The target is the regulatory protein RecX.

Target sequence: MPPLYTLKEAQHKIEQYCAYQERCHEEVVTKLRGMHLESQEIDQLIVHLIEQNFLNEARFACSFARGKHRIKHWGKIRITNELKMRNINNTLIALALKEISAEEYSETFNALAERNWQSITEKNALKKRKKFCDYMLRRGFESNLIYDKVKELEYGNADEAVFL

Starting minibinder sequence: MAKYEIDFDKFDLIPFKELQRDLAEAVENGEDTAEEVKEAADFLKFVLEDGDDKYDNIDEKGILEIFEELYGKYLKKQ

Co-folded model of the target and the binder:
């Protein structure tokens, strides 16, 4: 297919794309392919972006982890899996996860868990527990944290079980 | 349903597919969708050339229908 832009026009557009927010290599490649560039042109622009510091996968991974945890309340398992899907290597994933302090992680986990537990309208205790655990697992939190939290939340419910 | 004018320079496939997946999963599992709906509305306002206010009160079903339509137009453009 013919290219949509000259190489110089594509370079300008991809520079702006990276300037709006941190990008990973895969996002940039996908964007450049959408401009109908050939593999050699894509490789040339990738090298340019890296050399000019428009594209930095460590910076992307750290920003991704911070943003997904603080805004979307994702646990570390989901953040890890999503970064892997974007072809971020394990060394950079480990670095990115250090952006989330243990205190911040615990605060986010507890707040999300308590909010979700209170929002479940299911009256059957076993079904409520399952809905809660499934939700927290999908958010990417560790199973040991979730199961310990269920015990804590169910202890609080024991004081509320006054009806037949 | 509605015809949309997409700014393809602003359309990011990878974030789009993530958002489409996350919203569909939340709907399927009967979960709270408020965060996904807000993010989806912001995405639509960013990539579509018609009226920012159209998406302030859109629900998850409406968003998923629009997303399917946008993806079809994206694929046709490629």
């Amino acid at each position: 297919m013919p290219p949509l832009y000259t190489l110089k026009e594509a370079q300008h557009k991809i520079e702006q794309y990276c300037a709006y927010q941190e990008r990973c290599h895969e996002e940039v490649v996908t964007k450049l392919r959408g401009m109908h560039l050939e593999s050699q042109e894509i490789d040339q622009l990738i090298v340019h972006l890296i050399e000019q510091n428009f594209l930095n996968e460590a910076r992307f991974a750290c920003s991704f982890a911070r943003g997904k945890h603080r805004i979307k309340h994702w646990g570390k398992i989901r953040i890890t899996n999503e970064l892997k899907m974007r072809n971020i290597n394990n060394t950079l994933i480990a670095l990115a996860l250090k952006e989330i302090s243990a205190e911040e992680y615990s605060e986010t986990f507890n707040a999300l868990a308590e909010r979700n537990w209170q929002s479940i309208t299911e009256k059957n205790a076993l079904k409520k527990r399952k809905k809660f655990c499934d939700y927290m697992l999908r958010r990417g939190f560790e199973s040991n944290l979730i199961y310990d939290k269920v015990k804590e939340l169910e202890y609080g419910n024991a004081d509320e079980a006054v009806f037949l | 349903m509605a015809k949309y004018e997409i700014d393809f320079d602003k359309f990011d496939l990878i974030p789009f597919k993530e958002l489409q997946r996350d919203l569909a999963e939340a709907v399927e599992n009967g979960e709270d969708t408020a965060e996904e709906v807000k993010e989806a509305a912001d995405f639509l306002k960013f990539v579509l050339e018609d009226g920012d206010d159209k998406y302030d009160n859109i629900d998850e079903k409406g968003i998923l229908e629009i997303f399917e339509e946008l993806y079809g137009k994206y694929l046709k453009k490629q």

Every verdict on binding comes from an interface prediction, with structures and outcomes alike computed rather than measured.

Q: The first step puts I14F and R21D in the binder's first helix and E36A in its second. What happens?

A: Computed binding goes down sharply, so the starting design remains the current lead. I14 rests against target E26 and E27, while R21 and E36 form salt bridges with target E82 and R139, respectively. The variant cannot be placed reliably. Lost charge pairs or a bulky ring could be responsible.

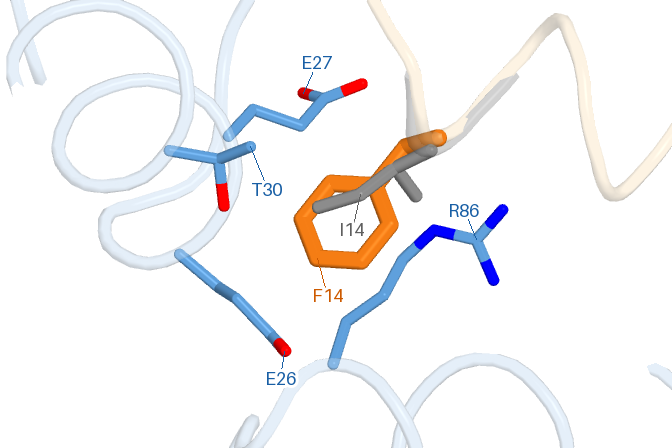
I14F overlaid on the earlier pose, with the old side chain gray, the new one orange, and target E26, E27, T30 and R86 blue. These views use one predicted model apiece and draw its polar contacts as dashes; the text follows the consensus of the predictions, so the two can differ.

Q: What does Q78R do at the binder's C-terminal end?

A: The variant is expected to be a weaker binder and is dropped. Q78 only grazes target M1, R33, G34 and H36, and arginine grazes just M1 and H36. Such faint contacts do not explain the loss.

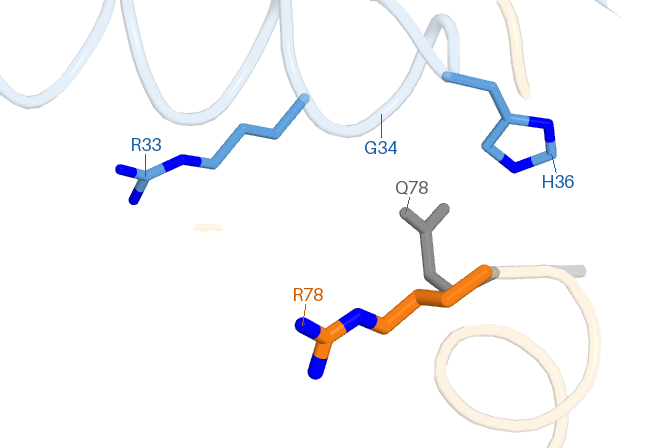
Q78R beside target R33, G34 and H36.

Q: How does the design fare with D12N, in the loop before the first helix?

A: Computed binding falls steeply, and D12 stays. The aspartate lies against target Y17, hydrogen-bonds to it and forms a salt bridge with target R23. Asparagine is similar in shape but neutral, so the missing charge may matter here, though the variant's placement is too uncertain to tell.

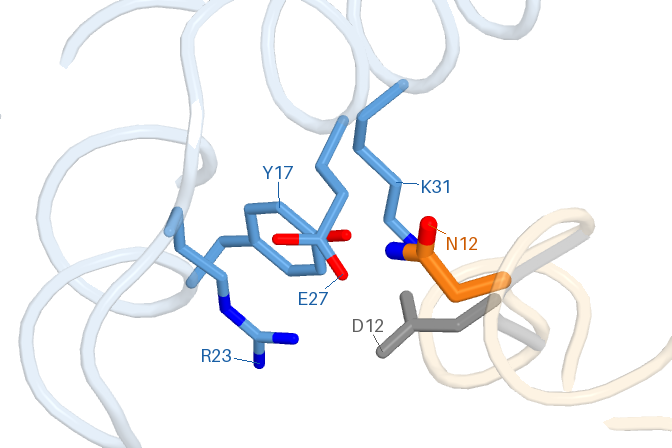
D12N overlaid on the earlier pose, with target Y17, R23, E27 and K31.

Q: What about D12L, together with E18A and R21Q in the first helix?

A: A much weaker binder is expected, with no dependable pose, and the current lead stands. The new side chains are all neutral, so they cannot keep the salt bridges from D12 to target R23, from E18 to target K68 and R86, or from R21 to target E82. Their separate costs are unknown.

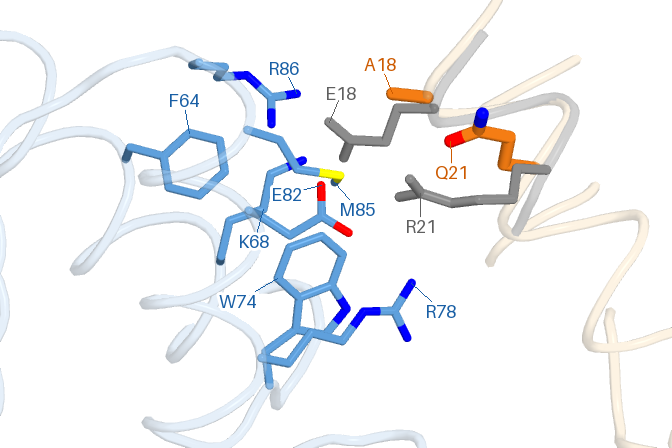
E18A and R21Q overlaid on the earlier pose, with target K68, R78, E82 and R86.

Q: What follows from F11D in the loop and I14Y in the first helix?

A: Computed binding goes far down, and neither change is kept. F11 makes a backbone hydrogen bond with target K31, and I14 sits against target E26 and E27. The new contacts are uncertain. Aspartate might unsettle the loop, or tyrosine might fit poorly in the smaller isoleucine's place.

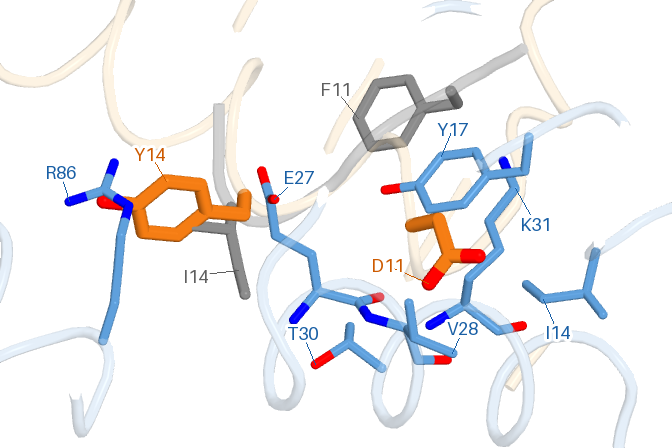
F11D and I14Y overlaid on the earlier pose, with target Y17, E27, T30 and K31.

Q: Suppose the first helix takes E18Y and R21A. What is the result?

A: This is expected to be a far weaker binder, and it is discarded. E18 and R21 complement a patch of mixed charge formed by target K68, R86 and E82. Tyrosine and alanine offer no such pairing, which may be why no convincing pose emerges.

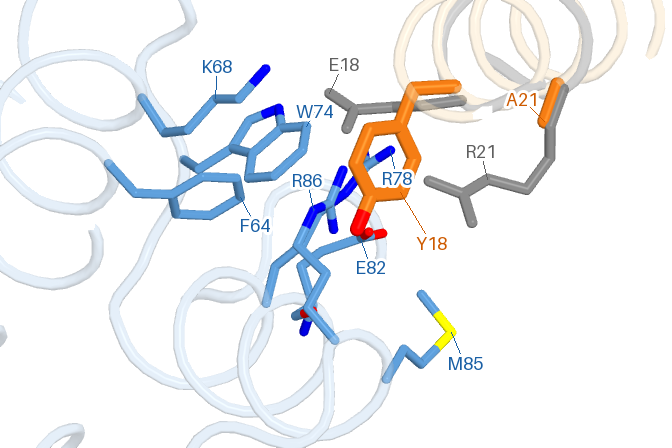
E18Y and R21A overlaid on the earlier pose, with target K68, R78, E82 and R86.

Q: This step makes N29Y in the first helix and E31D in the following loop. How does it fare?

A: Computed binding goes up, and the variant becomes the current lead. Y29 lies against target R138, as asparagine does. D31 keeps the contact with target Y135 and the salt bridge to R138, while binder E39 gains packing against target K72. A ring may offer arginine a broader surface, or the shorter acid may sit better, but neither change is tested alone.

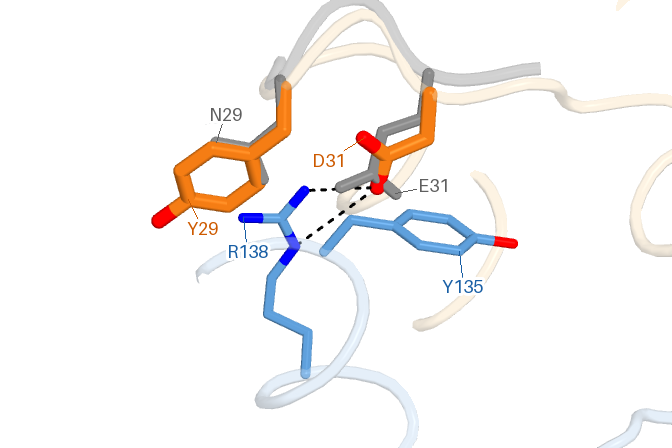
N29Y and E31D beside target Y135 and R138.

Q: What happens with K10Y in the loop, R21H in the first helix and E36W in the second?

A: Computed binding drops heavily, leaving the current lead in place. K10 only brushes target K31, but R21 and E36 pair with target E82 and R139. Losing those charges is a plausible cause, although the variant has no trustworthy pose.

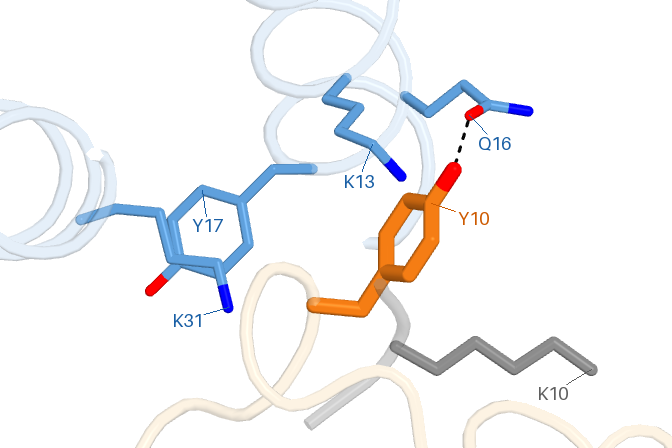
K10Y beside target K13, Q16, Y17 and K31.

Q: What is the effect of F46Y in the second helix?

A: Computed binding is essentially unchanged, so the current lead keeps F46. Either ring rests against target Y20, and the added hydroxyl appears to contribute little.

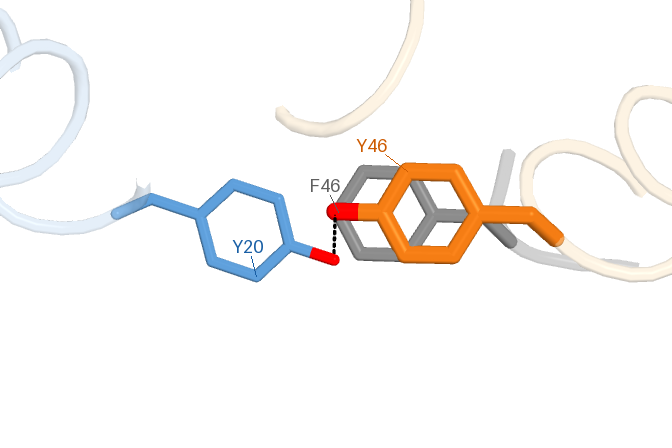
F46Y beside target Y20.

Q: How do F8L in the loop and E18K in the first helix affect the design?

A: The pair is expected to give a much weaker binder and is set aside. F8 makes a backbone hydrogen bond with target K31, and E18 pairs with target R86 while lying near target E82. The variant has no clear placement. Lysine could suit E82 but repel R86, and leucine might alter the loop.

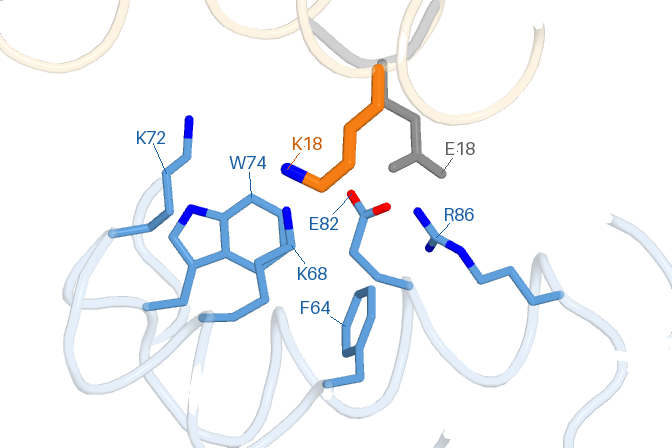
E18K overlaid on the earlier pose, with target K68, K72, E82 and R86.

Q: What comes of P15R in the first helix, with D42N and F46Y in the second?

A: A stronger binder is expected, and all three changes enter the current lead. P15 grazes target E27, whereas R15 sits near the like-charged target K68. Position 42 has no steady contact either way, and Y46 stays against target Y20. Binder E36 gains a salt bridge to target K72 as D22 loses one, and L13 loosens from target T30. These contacts do not clearly explain the gain, and F46Y alone makes little difference.

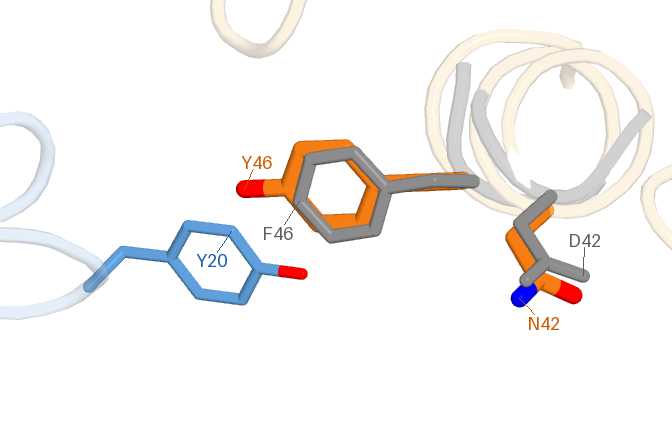
F46Y and D42N, shown with target Y20.

Q: What if the loop takes D9N and the first helix takes L13A and R21Q?

A: Computed binding goes down a long way, so none is kept. D9 packs against and pairs with target K13, besides making a backbone hydrogen bond with target K31. L13 skims target T30, and R21 pairs with target E82. The new pose is unreliable, but replacing charged groups with amides may account for the loss.

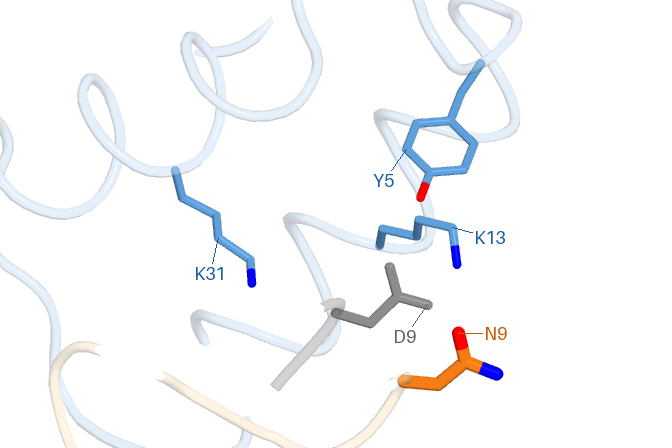
D9N beside target Y5, K13 and K31.

Q: What does the loop change D12N do in the current lead?

A: Computed binding goes up, and N12 is carried forward. Here D12 contacts target Y17 and R23 but also lies near the negative target E27. Asparagine gives up the R23 salt bridge and Y17 packing, keeps the Y17 hydrogen bond, and both packs against and hydrogen-bonds to E27. Binder L13 regains target T30, and E18 is no longer close to target E82.

Trading repulsion for a hydrogen bond probably helps. The same change sharply lowers computed binding in the starting design, so its effect depends on the rest of the binder.

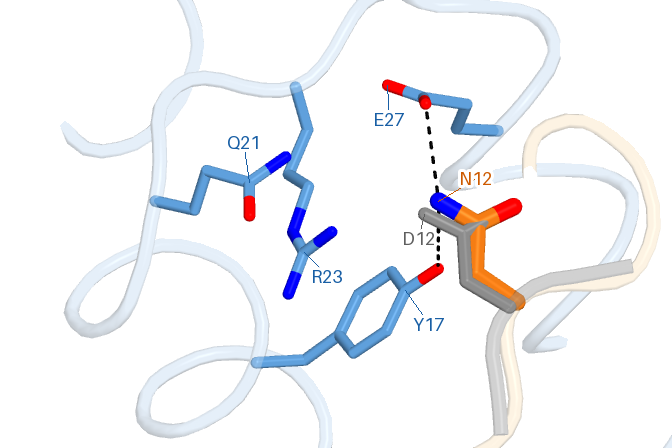
D12N beside target Y17, Q21, R23 and E27.

Q: How does the design respond to I14K and R21L, both in the first helix?

A: It is expected to be a far weaker binder, and the current lead holds. The binder adopts a different pose. K14 has no steady contact to replace isoleucine's packing against target E26 and E27, and L21 meets target R138 in place of arginine's salt bridge to target E82. Either change could drive the shift.

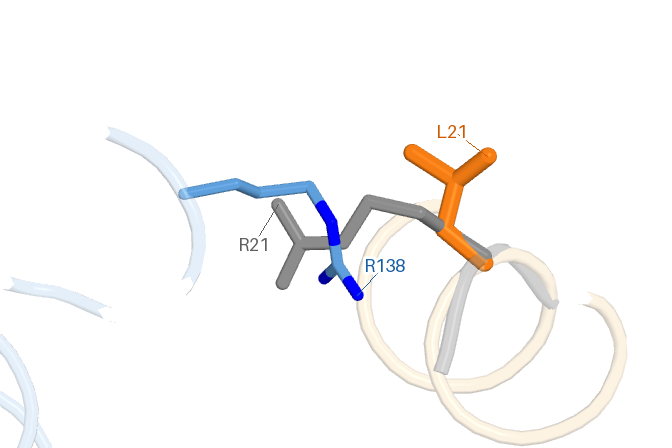
R21L beside target R138, with the earlier binder overlaid on the new pose.

Q: What do E35N and E36R do in the second helix?

A: They send computed binding sharply down and are not retained. E35 lightly touches target I71 and K72, while E36 forms a salt bridge with K72. Arginine would plausibly repel that lysine, though the variant's contacts cannot be read with confidence.

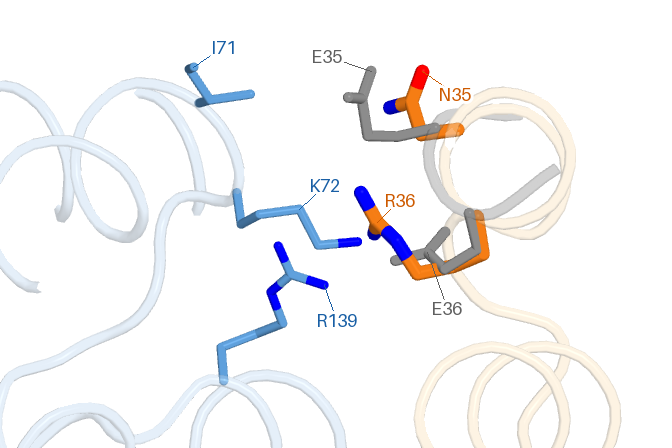
E35N and E36R overlaid on the earlier pose, with target I71, K72 and R139.

Q: This step combines I14E with the reversion Y29N in the first helix. What happens?

A: The expectation is a much weaker binder, with no settled pose, so the current lead stays. Glutamate brings negative charge to where I14 meets the acidic target E26 and E27, and asparagine removes the ring lying against target R138. Both may contribute.

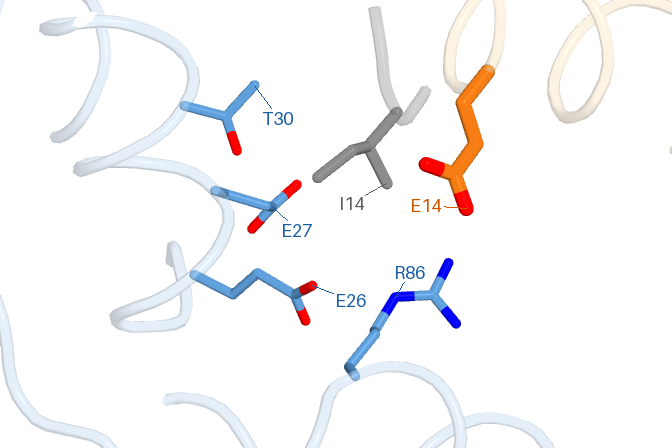
I14E beside target E26, E27, T30 and R86.

Q: What happens when I14E is paired with the reversion D31E, in the loop between the helices?

A: Computed binding goes down greatly, and neither change is adopted. E14 still lies against target E27 and gains a hydrogen bond to target T30, but loses the packing against target E26. E31 keeps aspartate's contacts with target Y135 and R138. Repulsion at binder position 14 is a reasonable inference, although that change is never isolated.

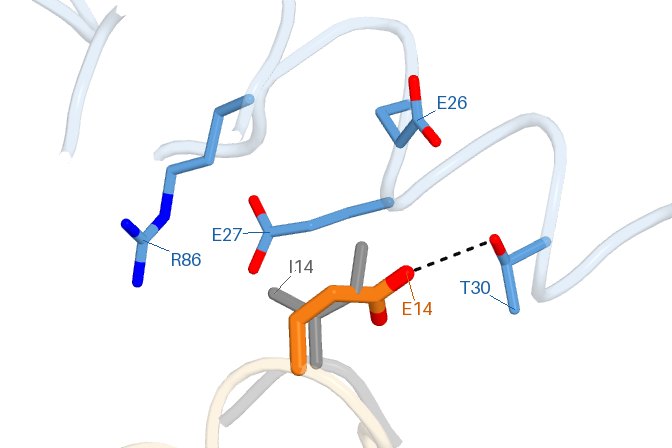
I14E, shown with target E26, E27, T30 and R86.

The best design overall carries D12N, P15R, N29Y, E31D, D42N and F46Y, and is expected to be a far stronger binder than the start.

Final sequence: MAKYEIDFDKFNLIRFKELQRDLAEAVEYGDDTAEEVKEAANFLKYVLEDGDDKYDNIDEKGILEIFEELYGKYLKKQ

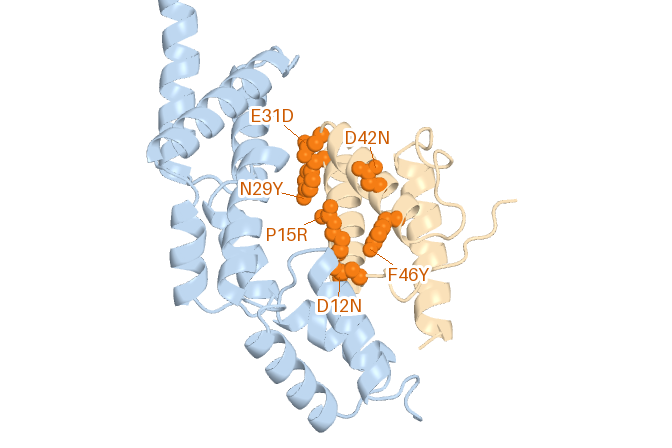
The whole final complex, with the target pale blue, the binder pale orange and side chains that differ from the start as orange spheres.

Against RecX, the predictions favor a binder loop whose positions 8, 9 and 11 make backbone hydrogen bonds with target K31, with an acid at 9 for target K13. Position 12 suits a small polar side chain that hydrogen-bonds to target Y17: aspartate in the starting design, but asparagine in the later one, where it also bonds to target E27.

Along the helices, they favor matched charges. Binder E18 faces target K68 and R86, R21 faces target E82, D22 and E25 face target R78, and E36 and E39 face target K72. Packing comes from aliphatic L13 and I14 against target T30, E26 and E27, and from either phenylalanine or tyrosine at 46 against target Y20. Binder Y29 and D31 are favored as a pair beside target Y135 and R138.

The predictions argue against charged or aromatic residues at binder position 14, and against removing or reversing the charges at 18, 21 and 36. Each of these warnings comes from combined changes, so the cost at any single position remains uncertain.